Substitutions in a minibinder against methylated-DNA--protein-cysteine methyltransferase

The target was methylated-DNA--protein-cysteine methyltransferase from Actinomycetes.

Target sequence: MVATTEEQVEAVRALVGSIPPGRVVTYGDIAAAAGLSSARTVGWIMRTDSADLPWHRVLGASGRPAPHLAHKQIAKLELEGVPIRDGRVDLTAARYRFDPPG

Starting minibinder sequence: SVFDRIFDVLFRVLDESGEDDEEAREALREMREVLRGIDQGDVRRIARDEELAIALNLLLRMLERILRRDPGNREAREYAEILRRVLRRVERQ

Predicted structure:
């Protein structure tokens, strides 16, 4: 039994909105926390419905922003104190772990 | 995947930032082919595939946003109508 698309969208939005300033997660971290089978679907949801969310705190597993948005994303992360070297976010230092629901 | 390209194009169209029109036209042609195949096909496959079902629902959401800004966009209206028809059939599974 799978959640509806609206429930899945709201779960992803809630998880993204919960990421504190100065911390980052990967698309895979969100997929696992939301119970989605693929990080790709998180990417699709964020492209569709995340303009009001701290989307800059979500990265690919490499720690590199997408080239098209790299300058904007890096600038936002630097203002929050996220360590970045050569265009790569230090995921080990900045990674946020979603709390298990218990 | 073909959906990654389609979402990339639709995001650029919604942003209205002056994206590459050649890439946009190619992706829209791919979208037409995907939607035509889905409209003619067996919706039970879609009902069983979480990733595909999510993709189609999100495509419809994006097309409806385009139509809100540009109600005269016949291409977006046509694709949205196909998606609504397909998704109603999927829901009845």
């Amino acid at each position: 039994m799978v959640a509806t698309t609206e429930e899945q969208v709201e779960a992803v939005r809630a998880l993204v909105g919960s990421i504190p300033p100065g911390r980052v997660v990967t698309y895979g971290d969100i997929a696992a926390a939301a119970g989605l089978s693929s990080a790709r679907t998180v990417g699709w949801i964020m492209r569709t419905d995340s303009a009001d969310l701290p989307w800059h705190r979500v990265l690919g597993a490499s720690g590199r922003p997408a080239p098209h948005l790299a300058h904007k994303q890096i600038a936002k992360l630097e203002l929050e104190g996220v360590p970045i070297r050569d265009g790569r976010v230090d995921l080990t230092a900045a990674r946020y772990r979603f709390d298990p629901p218990g | 995947s073909v959906f990654d390209r389609i979402f990339d194009v639709l995001f650029r169209v919604l942003d209205e930032s002056g994206e590459d029109d050649e890439e946009a036209r190619e992706a829209l042609r791919e979208m037409r082919e995907v939607l035509r195949g889905i409209d003619q096909g067996d919706v039970r496959r879609i009902a069983r595939d979480e990733e595909l079902a999510i993709a189609l629902n999100l495509l419809l959401r994006m097309l409806e946003r385009i139509l809100r800004r540009d109600p005269g966009n016949r291409e977006a209206r046509e694709y949205a109508e196909i998606l609504r028809r397909v998704l109603r059939r999927v829901e009845r599974q």

All structures here were computed, and every statement about binding rests on a prediction of the interface rather than on a measurement.

The first variant carried L58D, in helix 4 of the binder, and its predicted affinity fell far below that of the starting design. L58 had rested against W44, I45 and T48, a largely nonpolar patch on a target helix. With aspartate there, the binder could not be placed on the target with confidence. A short, charged side chain would presumably cover this patch poorly and be costly to take out of water. The starting design remained the parent sequence.

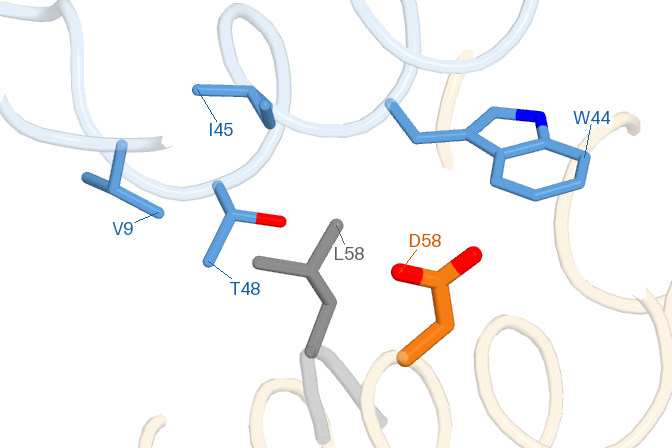
Binder substitution L58D laid onto the earlier design's pose, with the old side chain in gray, the new one in orange and target residues V9, W44, I45 and T48 in blue. Each close-up shows one of several predicted models, with close polar atoms joined by dashes; some don't hold up in repeat predictions, and the text doesn't count them.

N57M, one position earlier, was predicted to be beneficial. The asparagine had touched target T5 and hydrogen-bonded to it. Methionine gave up that bond but lay against both T5 and E6, and elsewhere binder R61 gained salt bridges to target E6 and E10, while binder E51 met target S38. The longer, flexible side chain may have covered enough of this target helix to outweigh the lost hydrogen bond. N57M was carried forward into the parent sequence.

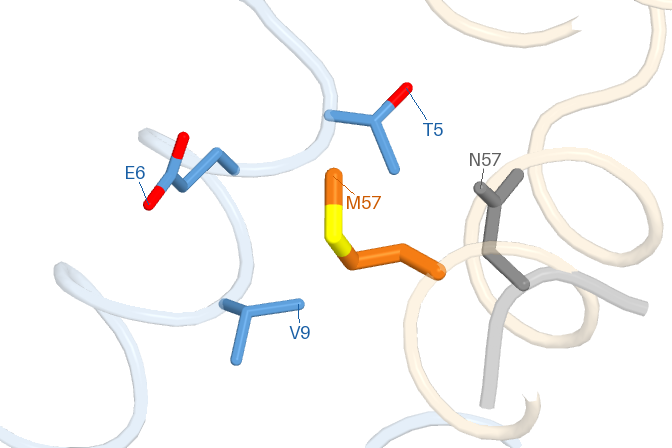
Binder substitution N57M beside target residues T5, E6 and V9.

With I54F, also in helix 4, predicted binding was greatly reduced. I54 had been nestled among target T5, L36, T41 and I45, where two helices and a loop come together, and the phenylalanine variant gave no reliable binding arrangement. Since both side chains are hydrophobic, the likely problem was shape, with a broad, rigid ring failing to fit a space suited to isoleucine.

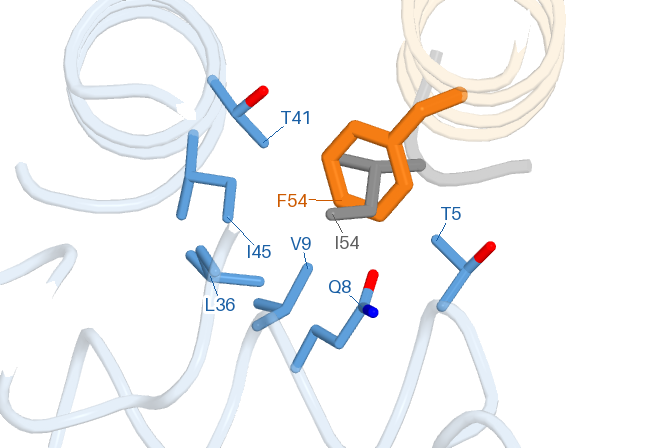
I54F on the binder, among target residues T5, L36, T41 and I45.

The predicted effect of E50P was negative. From the early part of helix 4, E50 had leaned on target L36 and hydrogen-bonded to the side chain and backbone of S37, whereas proline only grazed target Q8. The neighbouring binder residue E51 rearranged its hydrogen bonds to the target loop, and binder R61 lost its salt bridge to target E6. Proline offers no polar side chain to that loop, and its constrained backbone may also have altered how the helix sat.

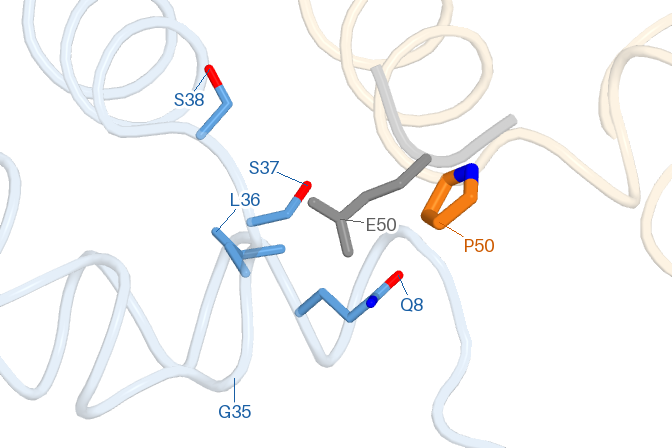
E50P on the binder, with target Q8 and the loop from G35 to S38.

Predicted affinity also fell with A55W. The alanine, in helix 4, had been in contact with target W44, and the tryptophan met that same residue without finding another partner. The contacts did not explain the loss, although a large ring may simply have been awkward where a methyl group already reached the target. The parent sequence kept its alanine.

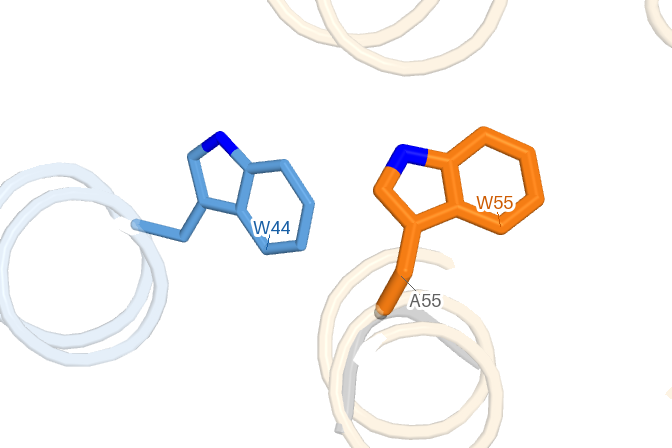
Binder substitution A55W next to target W44.

A53S was predicted to be neutral. This helix 4 alanine had only brushed target T5, and serine made fuller contact with it. The position appeared to lie at the rim of the interface, where a small polar group could be accommodated without adding much. The substitution was not retained.

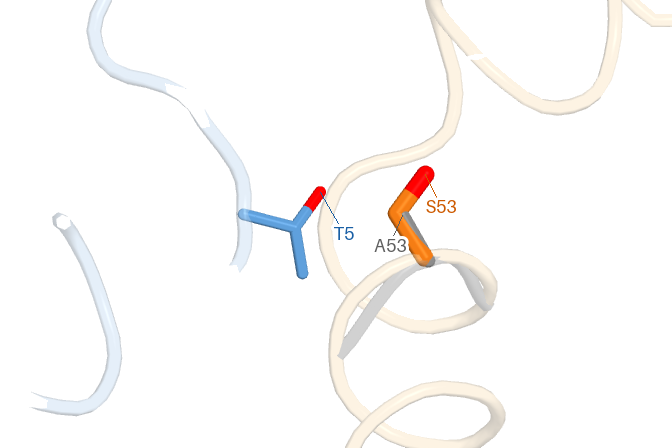
Binder substitution A53S next to target T5.

In helix 1, F3I improved predicted binding. Phenylalanine and isoleucine both lay against target W44, so the visible differences were elsewhere. Binder E50 gained a hydrogen bond to the backbone of target S38, and binder R65 formed a salt bridge with target D49. Meanwhile binder D4 and A55 lost their contacts with W44, and binder R61 its pairing with target E6. The smaller side chain may have let helix 4 settle more favorably, but this mixed exchange pointed to no single cause. F3I joined N57M in the parent sequence.

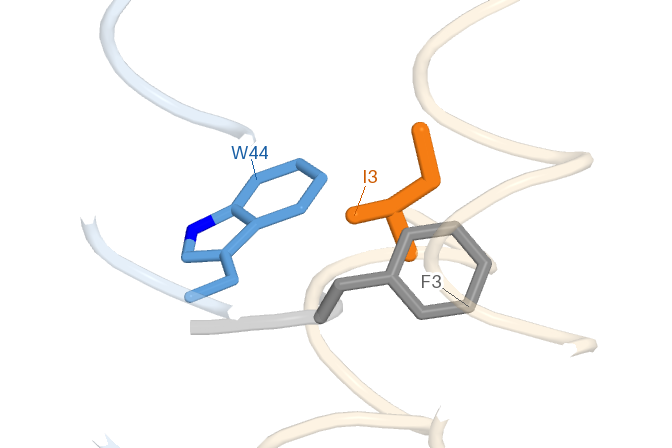
F3I on the binder, shown with target W44.

R61I, back in helix 4, was predicted to be strongly deleterious. The arginine had stretched across target V9 to form salt bridges with E10 and D49, despite the nearby positive charge of target R13. Isoleucine reached only target T48. Binder D4 and D8 picked up salt bridges to target R40 and R47, respectively, but binder E50 and E51 lost contacts with the target loop at S37 and S38. The new pairs apparently could not replace a positive charge between the two acidic residues.

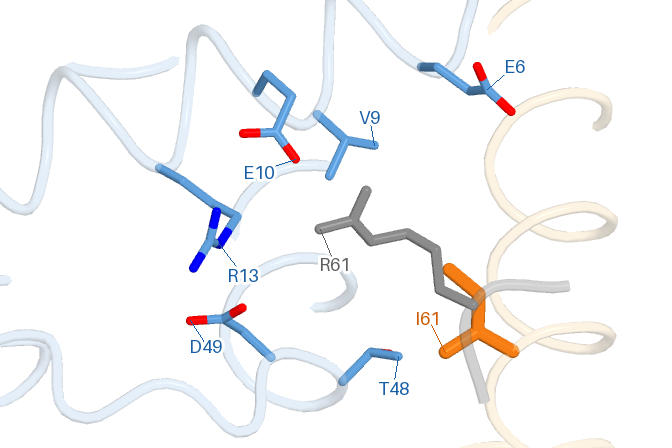
Binder substitution R61I with target residues V9, E10, R13, T48 and D49.

L58W lowered predicted affinity sharply. In this parent sequence the leucine sat against target V9, W44 and I45, and with tryptophan no dependable model of the complex emerged. Hydrophobic character was evidently not enough. The indole was probably too large for a position in the middle of the contact face, where extra bulk would hold the helices apart.

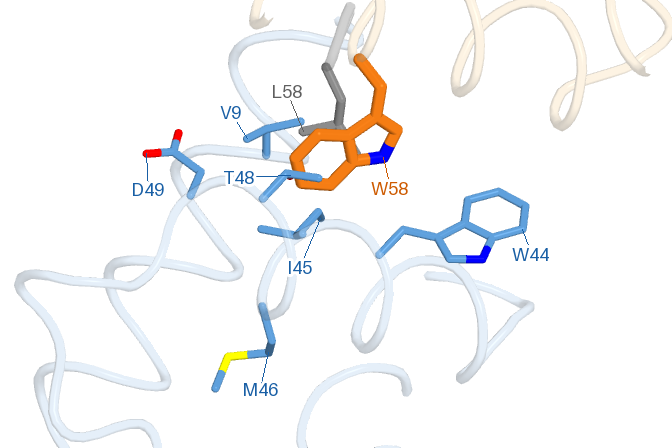
Binder substitution L58W laid onto the earlier design's pose, near target V9, W44, I45 and T48.

For I54H, the predicted effect was strongly negative. The isoleucine's contacts with target L36, T41 and I45 gave way to a complex too uncertain to interpret. Histidine brings polar atoms into a mostly nonpolar recess, and like phenylalanine it is flat and rigid. Together, the two variants suggested that this site preferred a compact aliphatic side chain to a ring.

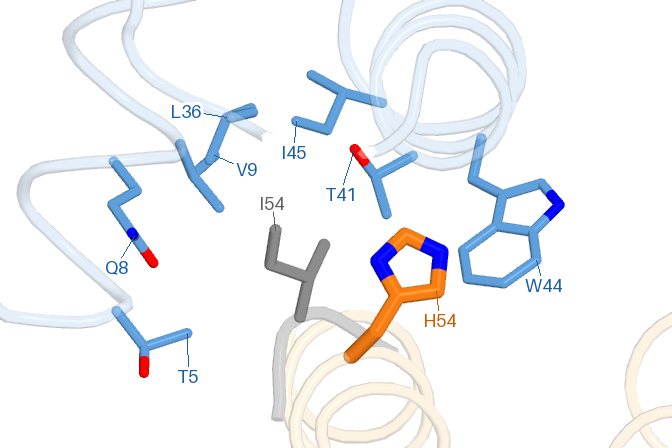
Binder substitution I54H laid onto the earlier design's pose, near target T5, L36, T41 and I45.

The R61M variant showed a large drop in predicted affinity. The salt bridges to target E10 and D49 disappeared and the binder shifted, leaving the methionine against target M46, R47 and H68. Binder I3, F11 and E50 also came away from target W44, T48 and S37, respectively. Methionine has much of arginine's length and flexibility, so the result implied that the charged tip had helped to keep helix 4 in register.

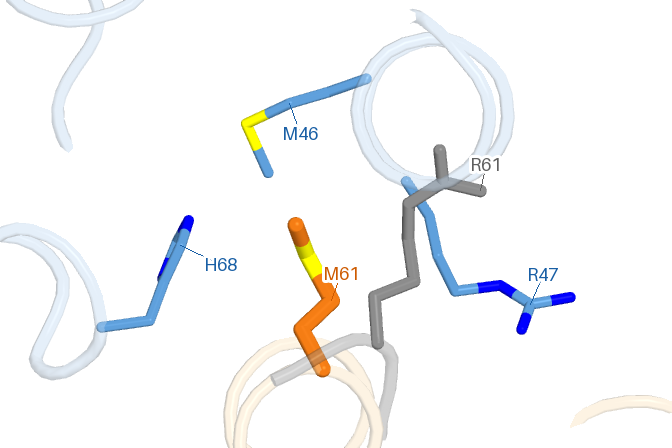
R61M, with the old binder laid onto the new pose, beside target M46, R47 and H68.

Predicted binding was much reduced by E50R. Glutamate had engaged the target loop from L36 to S38, with hydrogen bonds to the S37 side chain and the backbone of S37 and S38. Arginine lay against target Q8 instead. Binder E51 gained a hydrogen bond to target T41 but lost its salt bridge to R40, and binder I54 parted from target L36. A long, positive side chain seemed both to suit the loop poorly and to disturb its neighbours.

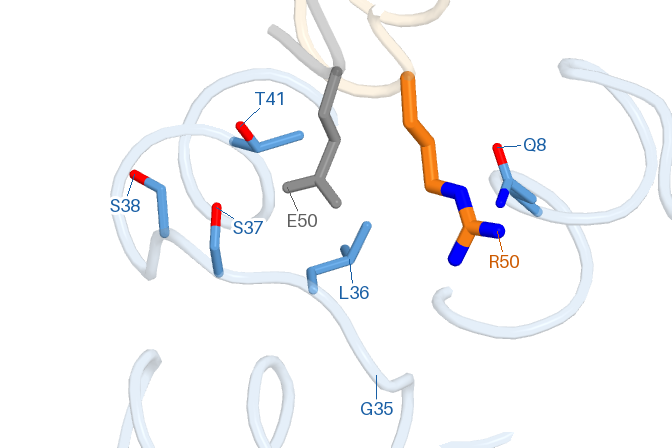
E50R on the binder, with target residues Q8, L36, S37, S38 and T41.

R61W had a strongly negative predicted effect. In place of arginine's contacts with target V9, E10 and D49, the tryptophan met target G43, R47 and H68, and the binder adopted a different pose altogether. As with isoleucine and methionine, added nonpolar surface did not appear to compensate for the missing charge. The parent sequence stayed at F3I/N57M.

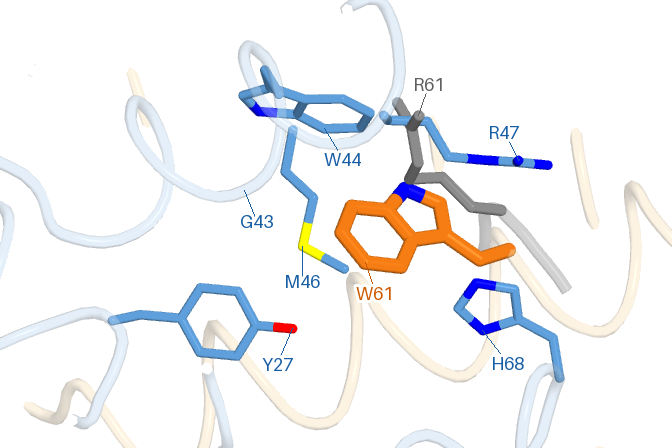
R61W, with the old binder laid onto the new pose, beside target G43, W44, R47 and H68.

With R25K, in helix 2, predicted affinity rose greatly. Neither the arginine nor the lysine made a consistent contact with the target, yet the binder shifted. Binder E22 came to lie against target H68, and binder E23 met target R47 and hydrogen-bonded to the H68 backbone. In helix 1, I3 and F7 left target W44, and F11 left target R47. The gain plausibly came from this engagement of helix 2, although the contacts did not reveal why so conservative a substitution should bring it about. The parent sequence became F3I/R25K/N57M.

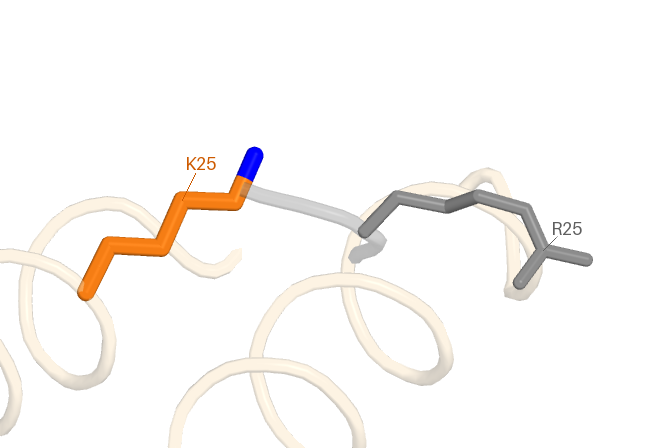
R25K, with the old binder laid onto the new pose and no target residue near enough to be drawn.

R61K left predicted binding essentially unchanged. Lysine reproduced what arginine had done, lying against target V9 and D49 and forming salt bridges with E10 and D49, still close to target R13. This supported the idea that the site needed a positive charge on a long, flexible arm, with no special requirement for the guanidinium group. Arginine was kept.

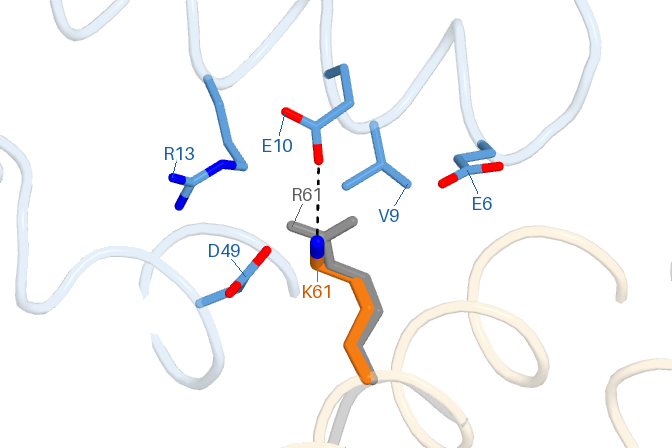
Binder substitution R61K among target residues V9, E10, R13 and D49.

At the same position, R61D was predicted to be highly deleterious. Where arginine had bridged target E10 and D49, the aspartate variant had no well-defined placement on the target. A carboxylate would be expected to repel both acidic residues, and any attraction to target R13 was apparently insufficient to offset that.

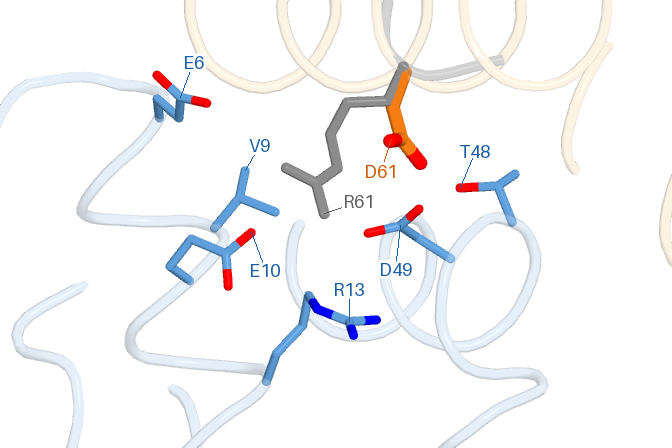
Binder substitution R61D laid onto the earlier design's pose, near target E6, E10, R13 and D49.

The predicted effect of E50S was neutral. Glutamate's packing on target L36 and hydrogen bonds to S37 were replaced by a glancing contact with S37, while binder E26 gained packing against target H68. The loop hydrogen bonds therefore seemed dispensable, at least in this parent sequence. The earlier losses with proline and arginine may have owed more to what those residues introduced than to the removal of glutamate. E50S was not carried forward.

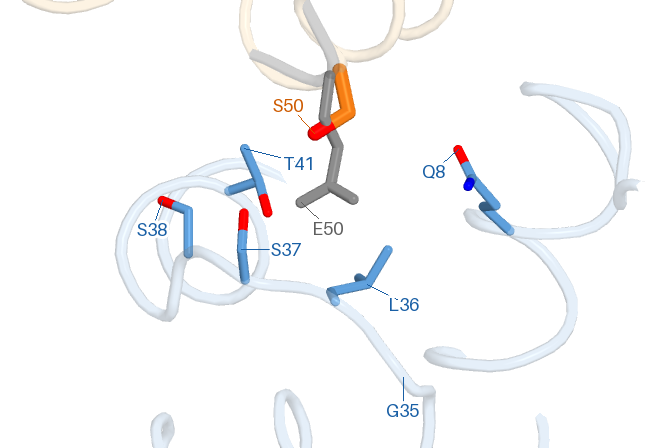
E50S on the binder, with target residues Q8, L36, S37 and S38.

L58F caused a steep fall in predicted affinity. Leucine had touched target V9, W44 and I45, whereas phenylalanine kept V9 and I45 but exchanged W44 for D49. Binder E51 also lost contact with W44, and binder E23 and E26 lost their hydrogen bonds to target H68. The ring probably could not occupy the leucine's place without unsettling both helix 4 and helix 2, in keeping with the tryptophan result.

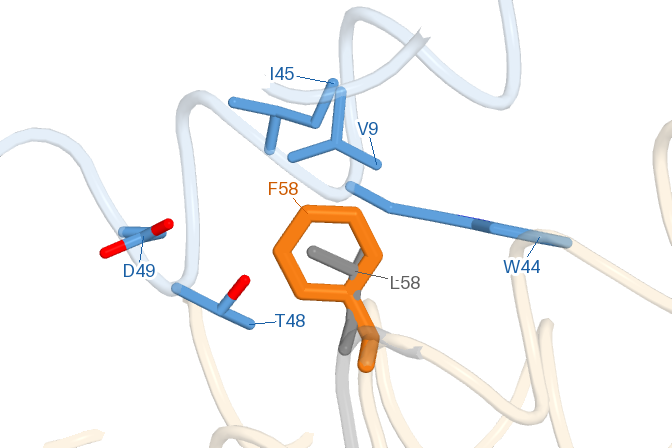
Binder substitution L58F among target residues V9, W44, I45, T48 and D49.

The best design overall was F3I/R25K/N57M, with a confidently modelled interface and predicted binding greatly improved over the start.

Final minibinder sequence: SVIDRIFDVLFRVLDESGEDDEEAKEALREMREVLRGIDQGDVRRIARDEELAIALMLLLRMLERILRRDPGNREAREYAEILRRVLRRVERQ

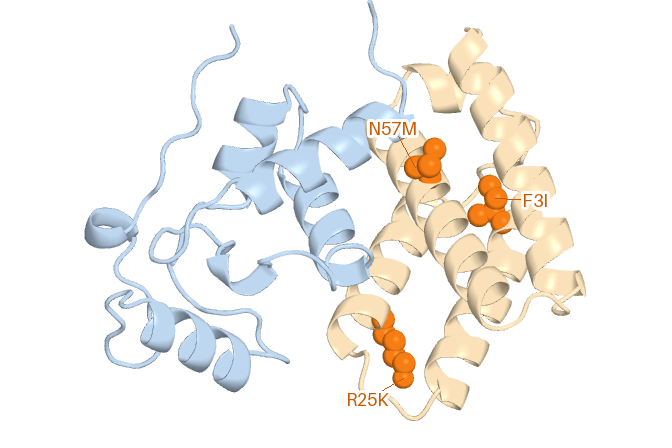
The whole final complex, with the target in pale blue, the binder in pale orange and the side chains changed by F3I/R25K/N57M as orange spheres.

Taken together, the predictions favored a binder whose helix 4 laid closely fitting aliphatic side chains on the target. Binder I54 sat among target L36, T41 and I45, and binder L58 against target V9, W44 and I45. Every ring tried at either position was very costly, as was aspartate at 58. Beside this core, alanine was preferred to tryptophan at binder position 55, and methionine to asparagine at 57, where it covered target T5 and E6.

Around the core, the clearest preference was for a long, positive side chain at binder position 61, either arginine or lysine, to pair with target E10 and D49. Hydrophobic or acidic replacements there greatly reduced predicted binding. Binder R65 also paired with target D49, and binder E51 with target R40, though neither was tested by substitution. Binder position 53 accepted alanine or serine, and position 50 accepted glutamate or serine but was hurt by proline and more so by arginine.

In the best model, helix 2 supplied the other side of the interface. Binder A27, E30, M31 and V34 covered target W44, binder E26 and E30 formed salt bridges with target R47, and binder E22, E23 and E26 met target H68. These roles were read from the model alone, and the arrangement appeared with lysine at binder position 25, which itself had no stable target partner. The predictions thus favored nonpolar cover for target W44, acidic partners for R40 and R47 and a basic one for E10 and D49, while avoiding aromatic bulk at binder positions 54, 55 and 58 and any loss of positive charge at 61.